Researcher: The target is a toxin from Betaproteobacteria, possibly a single domain of it: MLRIRFTNSAEADLLELWLTIAEENLVAADESLDSIQSTVSLLATQPEMGRARPELANGLRCFPTRTSYIIFYMLDKDGLLVVRMLHHARDIDADYFS

The starting nanobody, numbered sequentially along its chain, is: QVQLVESGGGLVQAGGSLRLSCTASGRNIRIYFMAWFRQAPGKERDRVSAISPSGSRTWYHDSVKGRFTISRDNAKNTVYLQMNSLKPEDTAVYYCAAALLRWSGDPDDYAYWGQGTQVTVSS

Modeller: Structures and outcomes alike come from computed predictions of the interface, with nothing measured in a lab.

Researcher: What does L100->R, in the binder's CDR3, do?

Modeller: It is predicted to be very harmful. The leucine rests against target F6, E11 and L14, and with arginine no reliable complex emerges. Although E11 offers an opposite charge, this partly hydrophobic patch probably cannot accommodate a long, charged side chain.

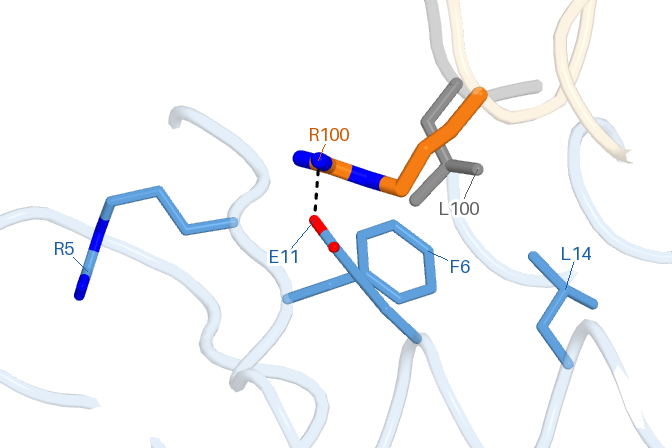
L100->R beside target R5, F6, E11 and L14, with the old side chain gray, the new one orange and target residues blue. Only one of the repeated predictions is pictured each time, with dashes for its possible hydrogen bonds; a bond that most other predictions lack is treated as absent in the text.

Researcher: What about S54->Q/L100->W, in CDR2 and CDR3?

Modeller: That ranks far worse than the starting design. Binder S54 touches target L26 and hydrogen-bonds to target D30 through both backbone and side chain. Both replacements are larger, so crowding is plausible, but the binder's placement becomes uncertain and neither mutation can be singled out.

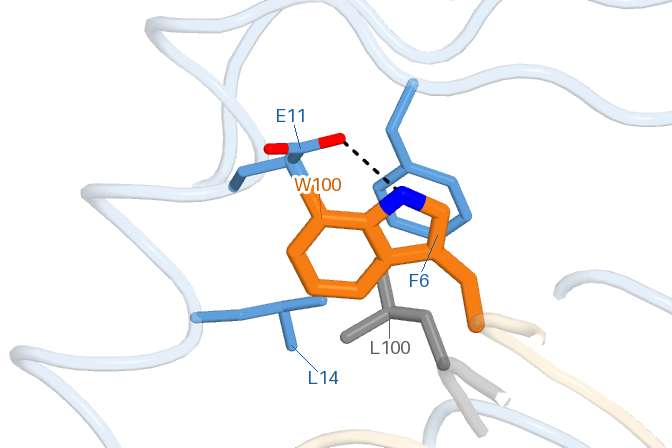
L100->W with target F6, E11 and L14.

Researcher: And S52->A/L101->H, in the same two loops?

Modeller: The modelled interface deteriorates sharply, leaving no dependable arrangement to inspect. Alanine lacks the hydroxyl with which binder S52 bonds to target D30. Histidine puts a polar ring where binder L101 nestles among target F6, L14, L33, I36 and Q37. Either change could be costly.

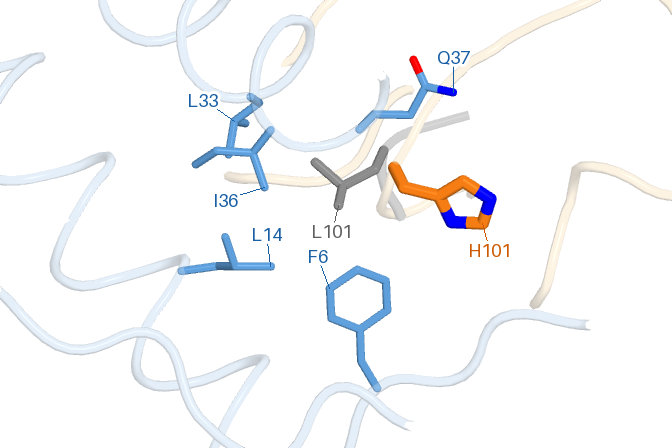
L101->H with target F6, L14, L33, I36 and Q37.

Researcher: How does N28->T/R30->L fare in CDR1?

Modeller: It ranks better and becomes the best design so far. Binder N28 has no lasting contact, while threonine grazes target L15. At binder position 30, leucine lies against target L15, W18 and L19, as arginine does. An uncharged side chain may suit that greasy surface better, though the two mutations are not separated. The gain comes despite binder R27 losing its hydrogen bond to target N8.

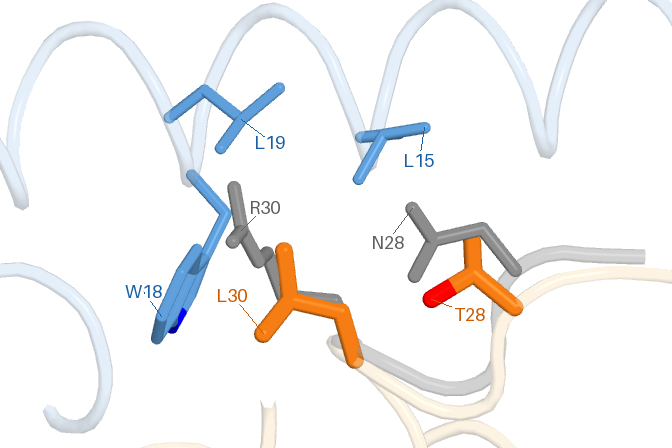
N28->T/R30->L with target L15, W18 and L19.

Researcher: On that background, what happens with L101->G?

Modeller: It is predicted to impair binding. Leucine contacts target F6, L14, L33 and Q37, whereas glycine only brushes the last two. Removing the side chain probably leaves a hydrophobic hollow unfilled and may loosen CDR3.

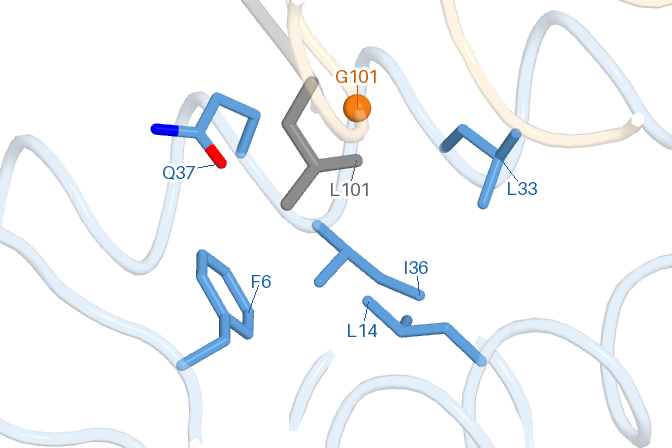
L101->G with target F6, L14, L33, I36 and Q37.

Researcher: What of Y32->F/P53->S, in CDR1 and CDR2?

Modeller: This variant ranks far worse. Without tyrosine's hydroxyl, binder position 32 loses its hydrogen bond to target E11. Binder P53 fits against target W18, D30 and L33, and serine retains only W18. Both losses could matter, and a new backbone hydrogen bond from binder L101 to target Q37 does not make up for them.

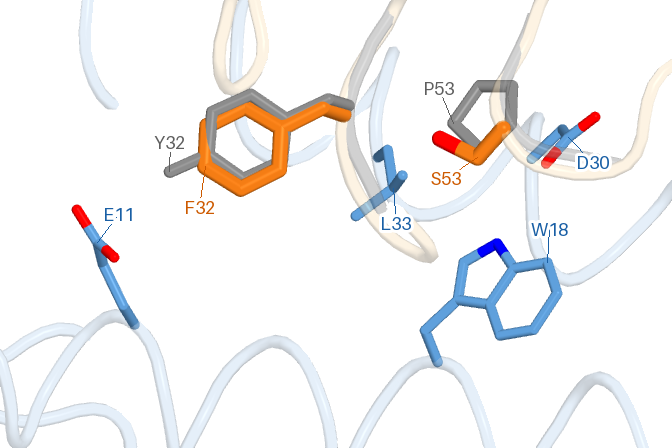
Y32->F/P53->S with target E11, W18, D30 and L33.

Researcher: And R27->P/L100->Y, in CDR1 and CDR3?

Modeller: The pair is predicted to be harmful. Proline removes the salt bridge from binder R27 to target E11. Tyrosine at binder position 100 still meets target F6 and E11 but misses L14. The cost could come from lost charge pairing, a poorer fit of the ring, or both.

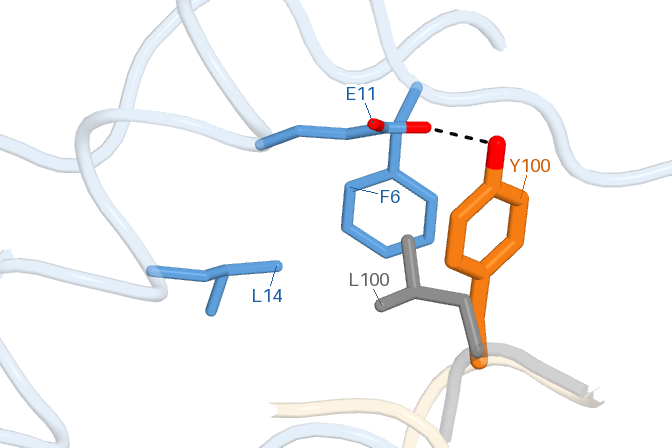
L100->Y with target F6, E11 and L14.

Researcher: What does S52->D do in CDR2?

Modeller: The modelled interface deteriorates. Serine's hydrogen bond to target D30 disappears, and aspartate probably repels that acidic residue. Binder P53 also loses contact with target W18 and D30, and binder L30 with target W18, although binder Y112 gains a hydrogen bond to target E11.

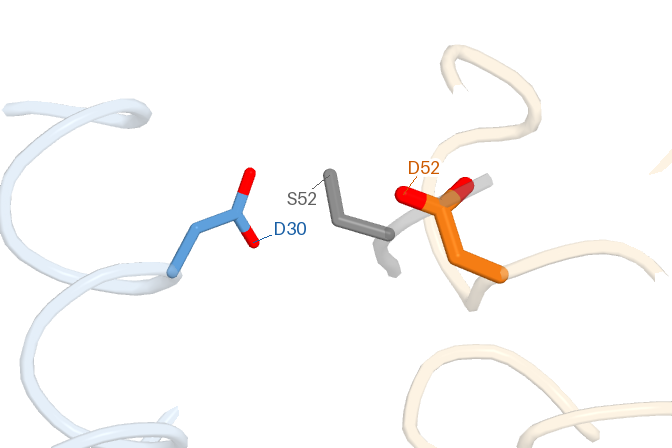
S52->D with target D30.

Researcher: What about nearby S54->A?

Modeller: It is predicted to improve binding, and is carried forward. Alanine gives up the side-chain hydrogen bond to target D30 but keeps the backbone one, stays against target L26 and adds contact with target W18. Binder S56 also settles against target V27. A small nonpolar group seems to suit these hydrophobic neighbours better than a hydroxyl.

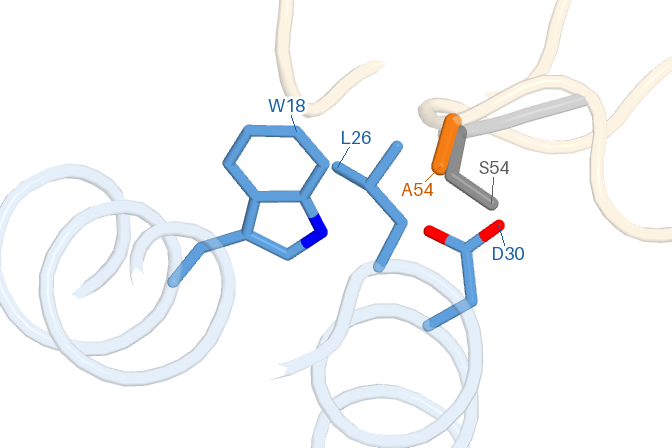
S54->A with target W18, L26 and D30.

Researcher: How does L30->I compare, back in CDR1?

Modeller: It is predicted to be harmless but brings no gain, so leucine stays. Isoleucine keeps target L15 and W18 while losing L19, which suggests that reaching L19 matters little.

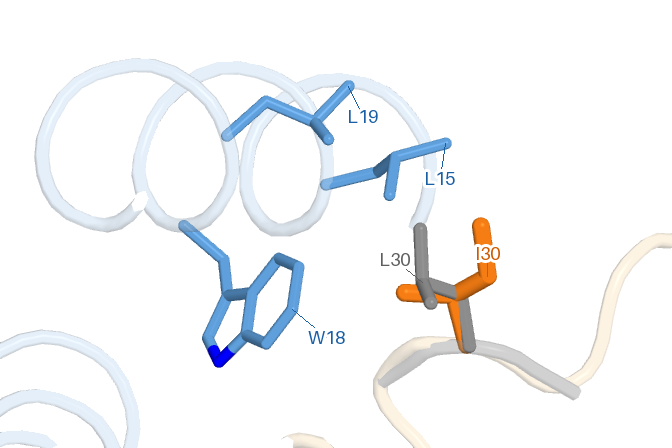
L30->I with target L15, W18 and L19.

Researcher: And I29->S/A111->D, in CDR1 and CDR3?

Modeller: The modelled interface improves, making this the best design so far. Neither position steadily touches the target, before or after. Elsewhere, binder T28 gains contact with target E11, binder R27 loses its salt bridge to that residue, and binder L30 parts from target W18 and L19. These contacts do not explain the gain; an indirect effect on loop shape is possible.

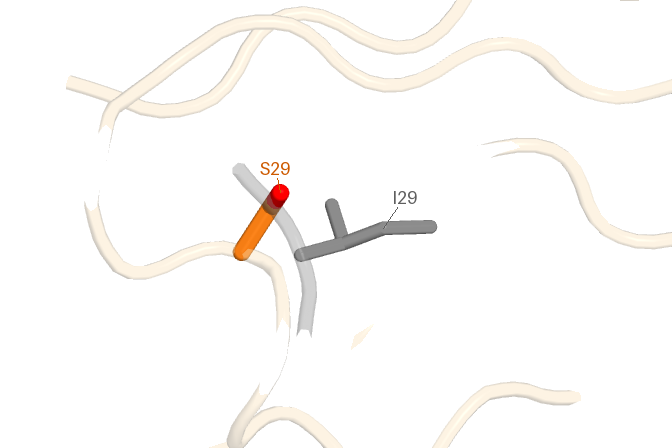
I29->S, with no target residue near enough to draw.

Researcher: From there, what does I31->V/A54->V do, in CDR1 and CDR2?

Modeller: It ranks far worse, and the binder cannot be placed with confidence. Binder I31 lies against target L14, L15 and W18, while binder A54 sits by target L26 and D30. Valine shortens the first side chain and enlarges the second, so lost packing and crowding are both candidates.

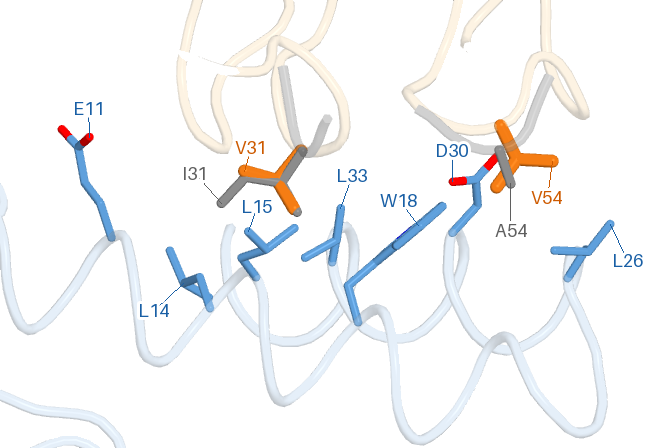
I31->V/A54->V with target E11, L14, L15, W18, L26, D30 and L33.

Researcher: What if the pairing is L30->I/I31->V?

Modeller: That is predicted to impair binding. Valine still reaches target L14, L15 and W18, and isoleucine adds W18, so their contacts offer no clear explanation. Elsewhere, binder Y32 loses packing against target E11 and binder L100 gains target L14. Since L30->I is neutral on an earlier background, suspicion falls on the shorter valine, without proof.

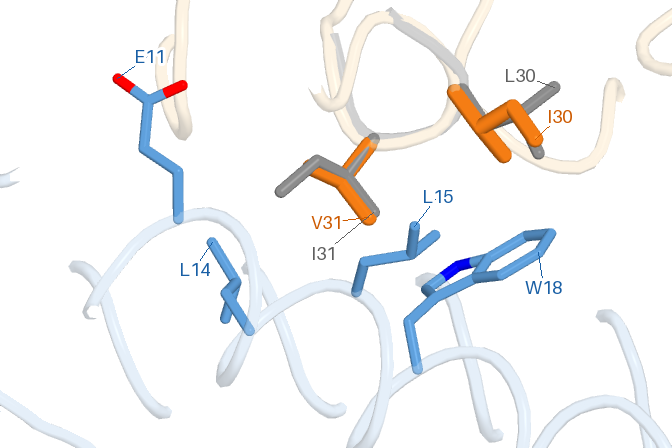
L30->I/I31->V with target E11, L14, L15 and W18.

Researcher: How does P53->R fare in CDR2?

Modeller: The modelled interface deteriorates greatly. Of proline's target partners W18, D30 and L33, arginine keeps only W18. The binder shifts: its R27 regains the salt bridge to target E11, but its L30 leaves target L15 and its I31 leaves target L14. Arginine may be too long for the space that proline fills.

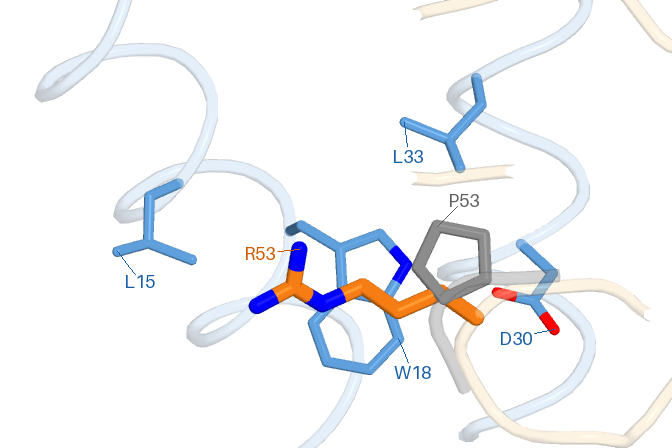
P53->R with target L15, W18, D30 and L33.

Researcher: And P53->L?

Modeller: It is predicted to be very harmful too, and no trustworthy complex results. Leucine is nonpolar, so hydrophobicity alone seems insufficient beside target W18 and L33. Proline's compact ring and its restraint on the backbone probably matter.

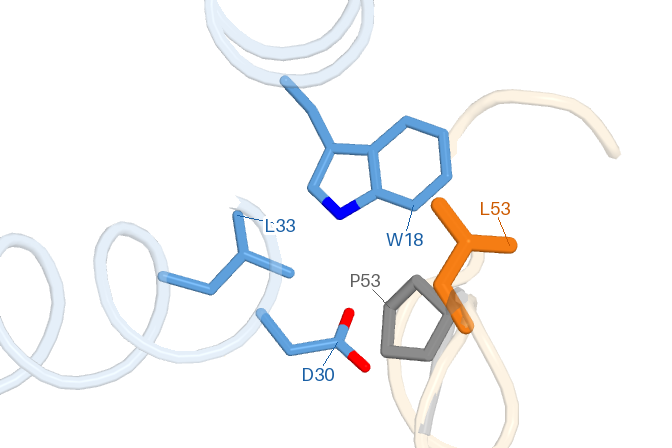
P53->L with target W18, D30 and L33.

Researcher: What does R102->Q do in CDR3?

Modeller: It ranks about the same, and arginine is retained. Both side chains only skim target Q37, so the positive charge at this peripheral position appears to contribute little.

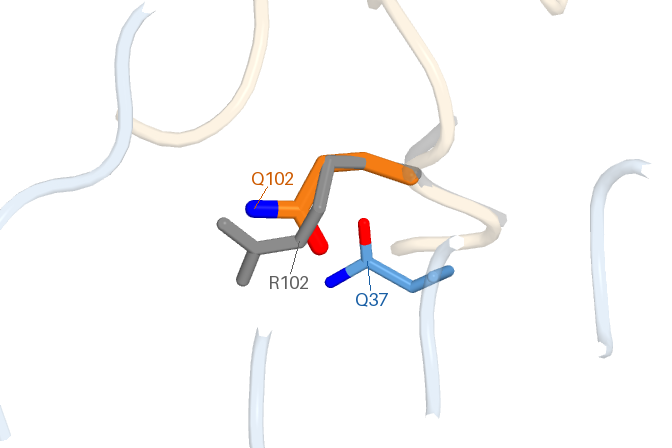
R102->Q with target Q37.

Researcher: What about I31->Y/L100->N, in CDR1 and CDR3?

Modeller: The pair is predicted to impair binding severely, and the new contacts are too uncertain to read. Tyrosine brings a large ring where isoleucine fits against target L14, L15 and W18. Asparagine brings a polar amide where leucine meets target F6 and E11. Either could spoil the packing.

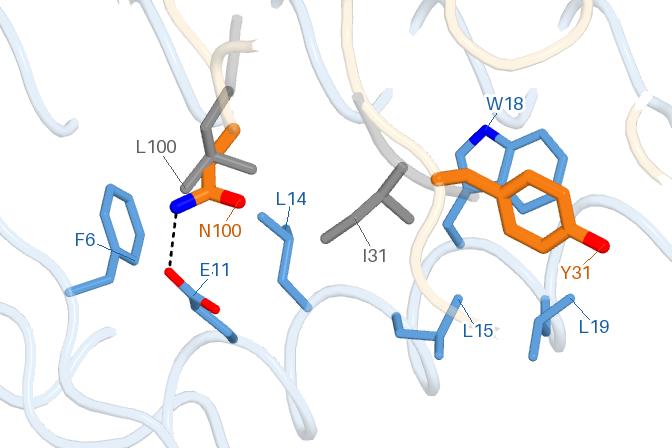
I31->Y/L100->N with target F6, E11, L14, L15, W18 and L19.

Researcher: And R27->L/P53->W, in CDR1 and CDR2?

Modeller: This variant ranks far worse, with no credible docking arrangement. In the best design so far, binder R27 only grazes target L15, whereas binder P53 is seated against target W18, D30 and L33. A poorly fitting tryptophan would agree with the other proline replacements, though it is not isolated here.

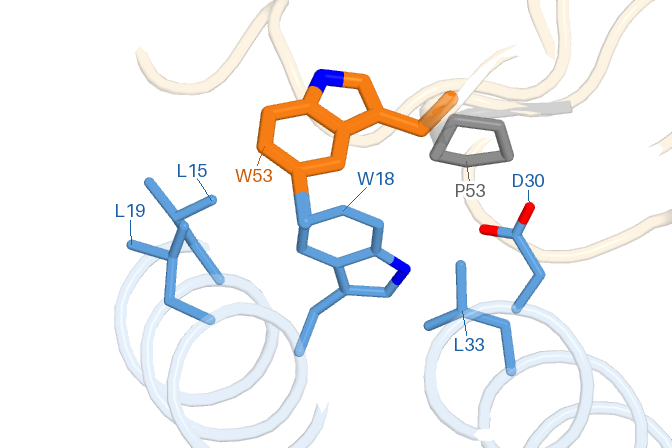
P53->W with target L15, W18, L19, D30 and L33.

Researcher: What happens with F33->H/P53->F, in those same loops?

Modeller: The modelled interface deteriorates markedly. Binder F33 rests on target L33, while histidine makes only glancing contact with target D30 and L33. Phenylalanine at binder position 53 keeps just target W18. CDR3 gains contacts with target I36 and Q37, but binder L30 loses target L15 and binder I31 loses target L14. Together, the mutations may disturb how the loops sit on the target.

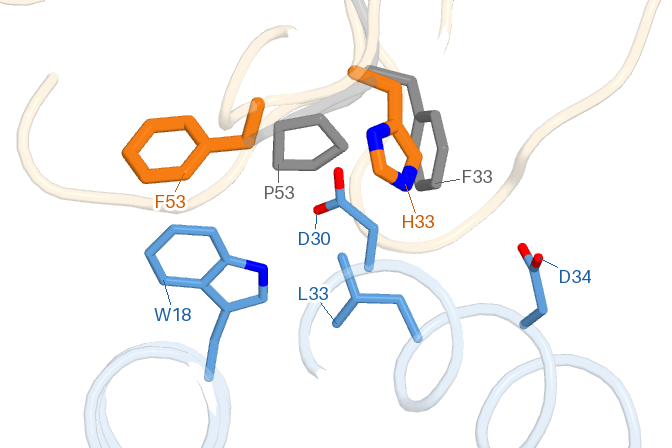
F33->H/P53->F with target W18, D30, L33 and D34.

Researcher: Which design is best overall?

Modeller: The one carrying N28->T/I29->S/R30->L/S54->A/A111->D. It ranks far better than the start, and its interface is predicted with confidence. Its sequence is: QVQLVESGGGLVQAGGSLRLSCTASGRTSLIYFMAWFRQAPGKERDRVSAISPAGSRTWYHDSVKGRFTISRDNAKNTVYLQMNSLKPEDTAVYYCAAALLRWSGDPDDYDYWGQGTQVTVSS

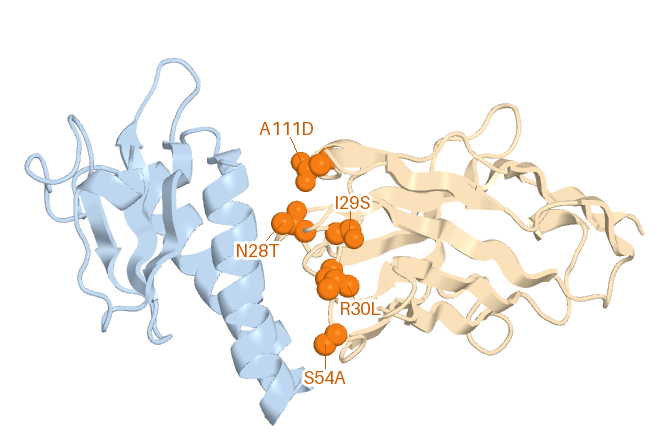
The final complex, with the target pale blue, the binder pale orange and side chains that differ from the start as orange spheres.

Researcher: What does this target want from a binder?

Modeller: The predictions favor closely fitting nonpolar side chains on its largely helical face. Binder I31 covers target L14, L15 and W18, and binder P53 fits against target W18, D30 and L33, with binder F33 also on L33. The binder's leucines at 100 and 101 meet target F6, and L101 extends to target L14, L33 and Q37. Binder position 30 accepts leucine or, in at least one background, isoleucine, and position 54 does better with alanine than serine.

Around that core, the predictions favor polar partners for the target's acids. Binder T28 and Y32 hydrogen-bond to target E11. Binder S52, S56 and the backbone of A54 bond to target D30, and binder R57 forms a salt bridge with target D34, though no variant changes S56 or R57.

They argue against replacing binder P53, placing an acid at 52, putting arginine at 100 or stripping the side chain from 101. Less certainly, because the evidence comes from paired mutations, they also favor keeping isoleucine at 31 and tyrosine at 32, and avoiding bulkier side chains at 54 and 100.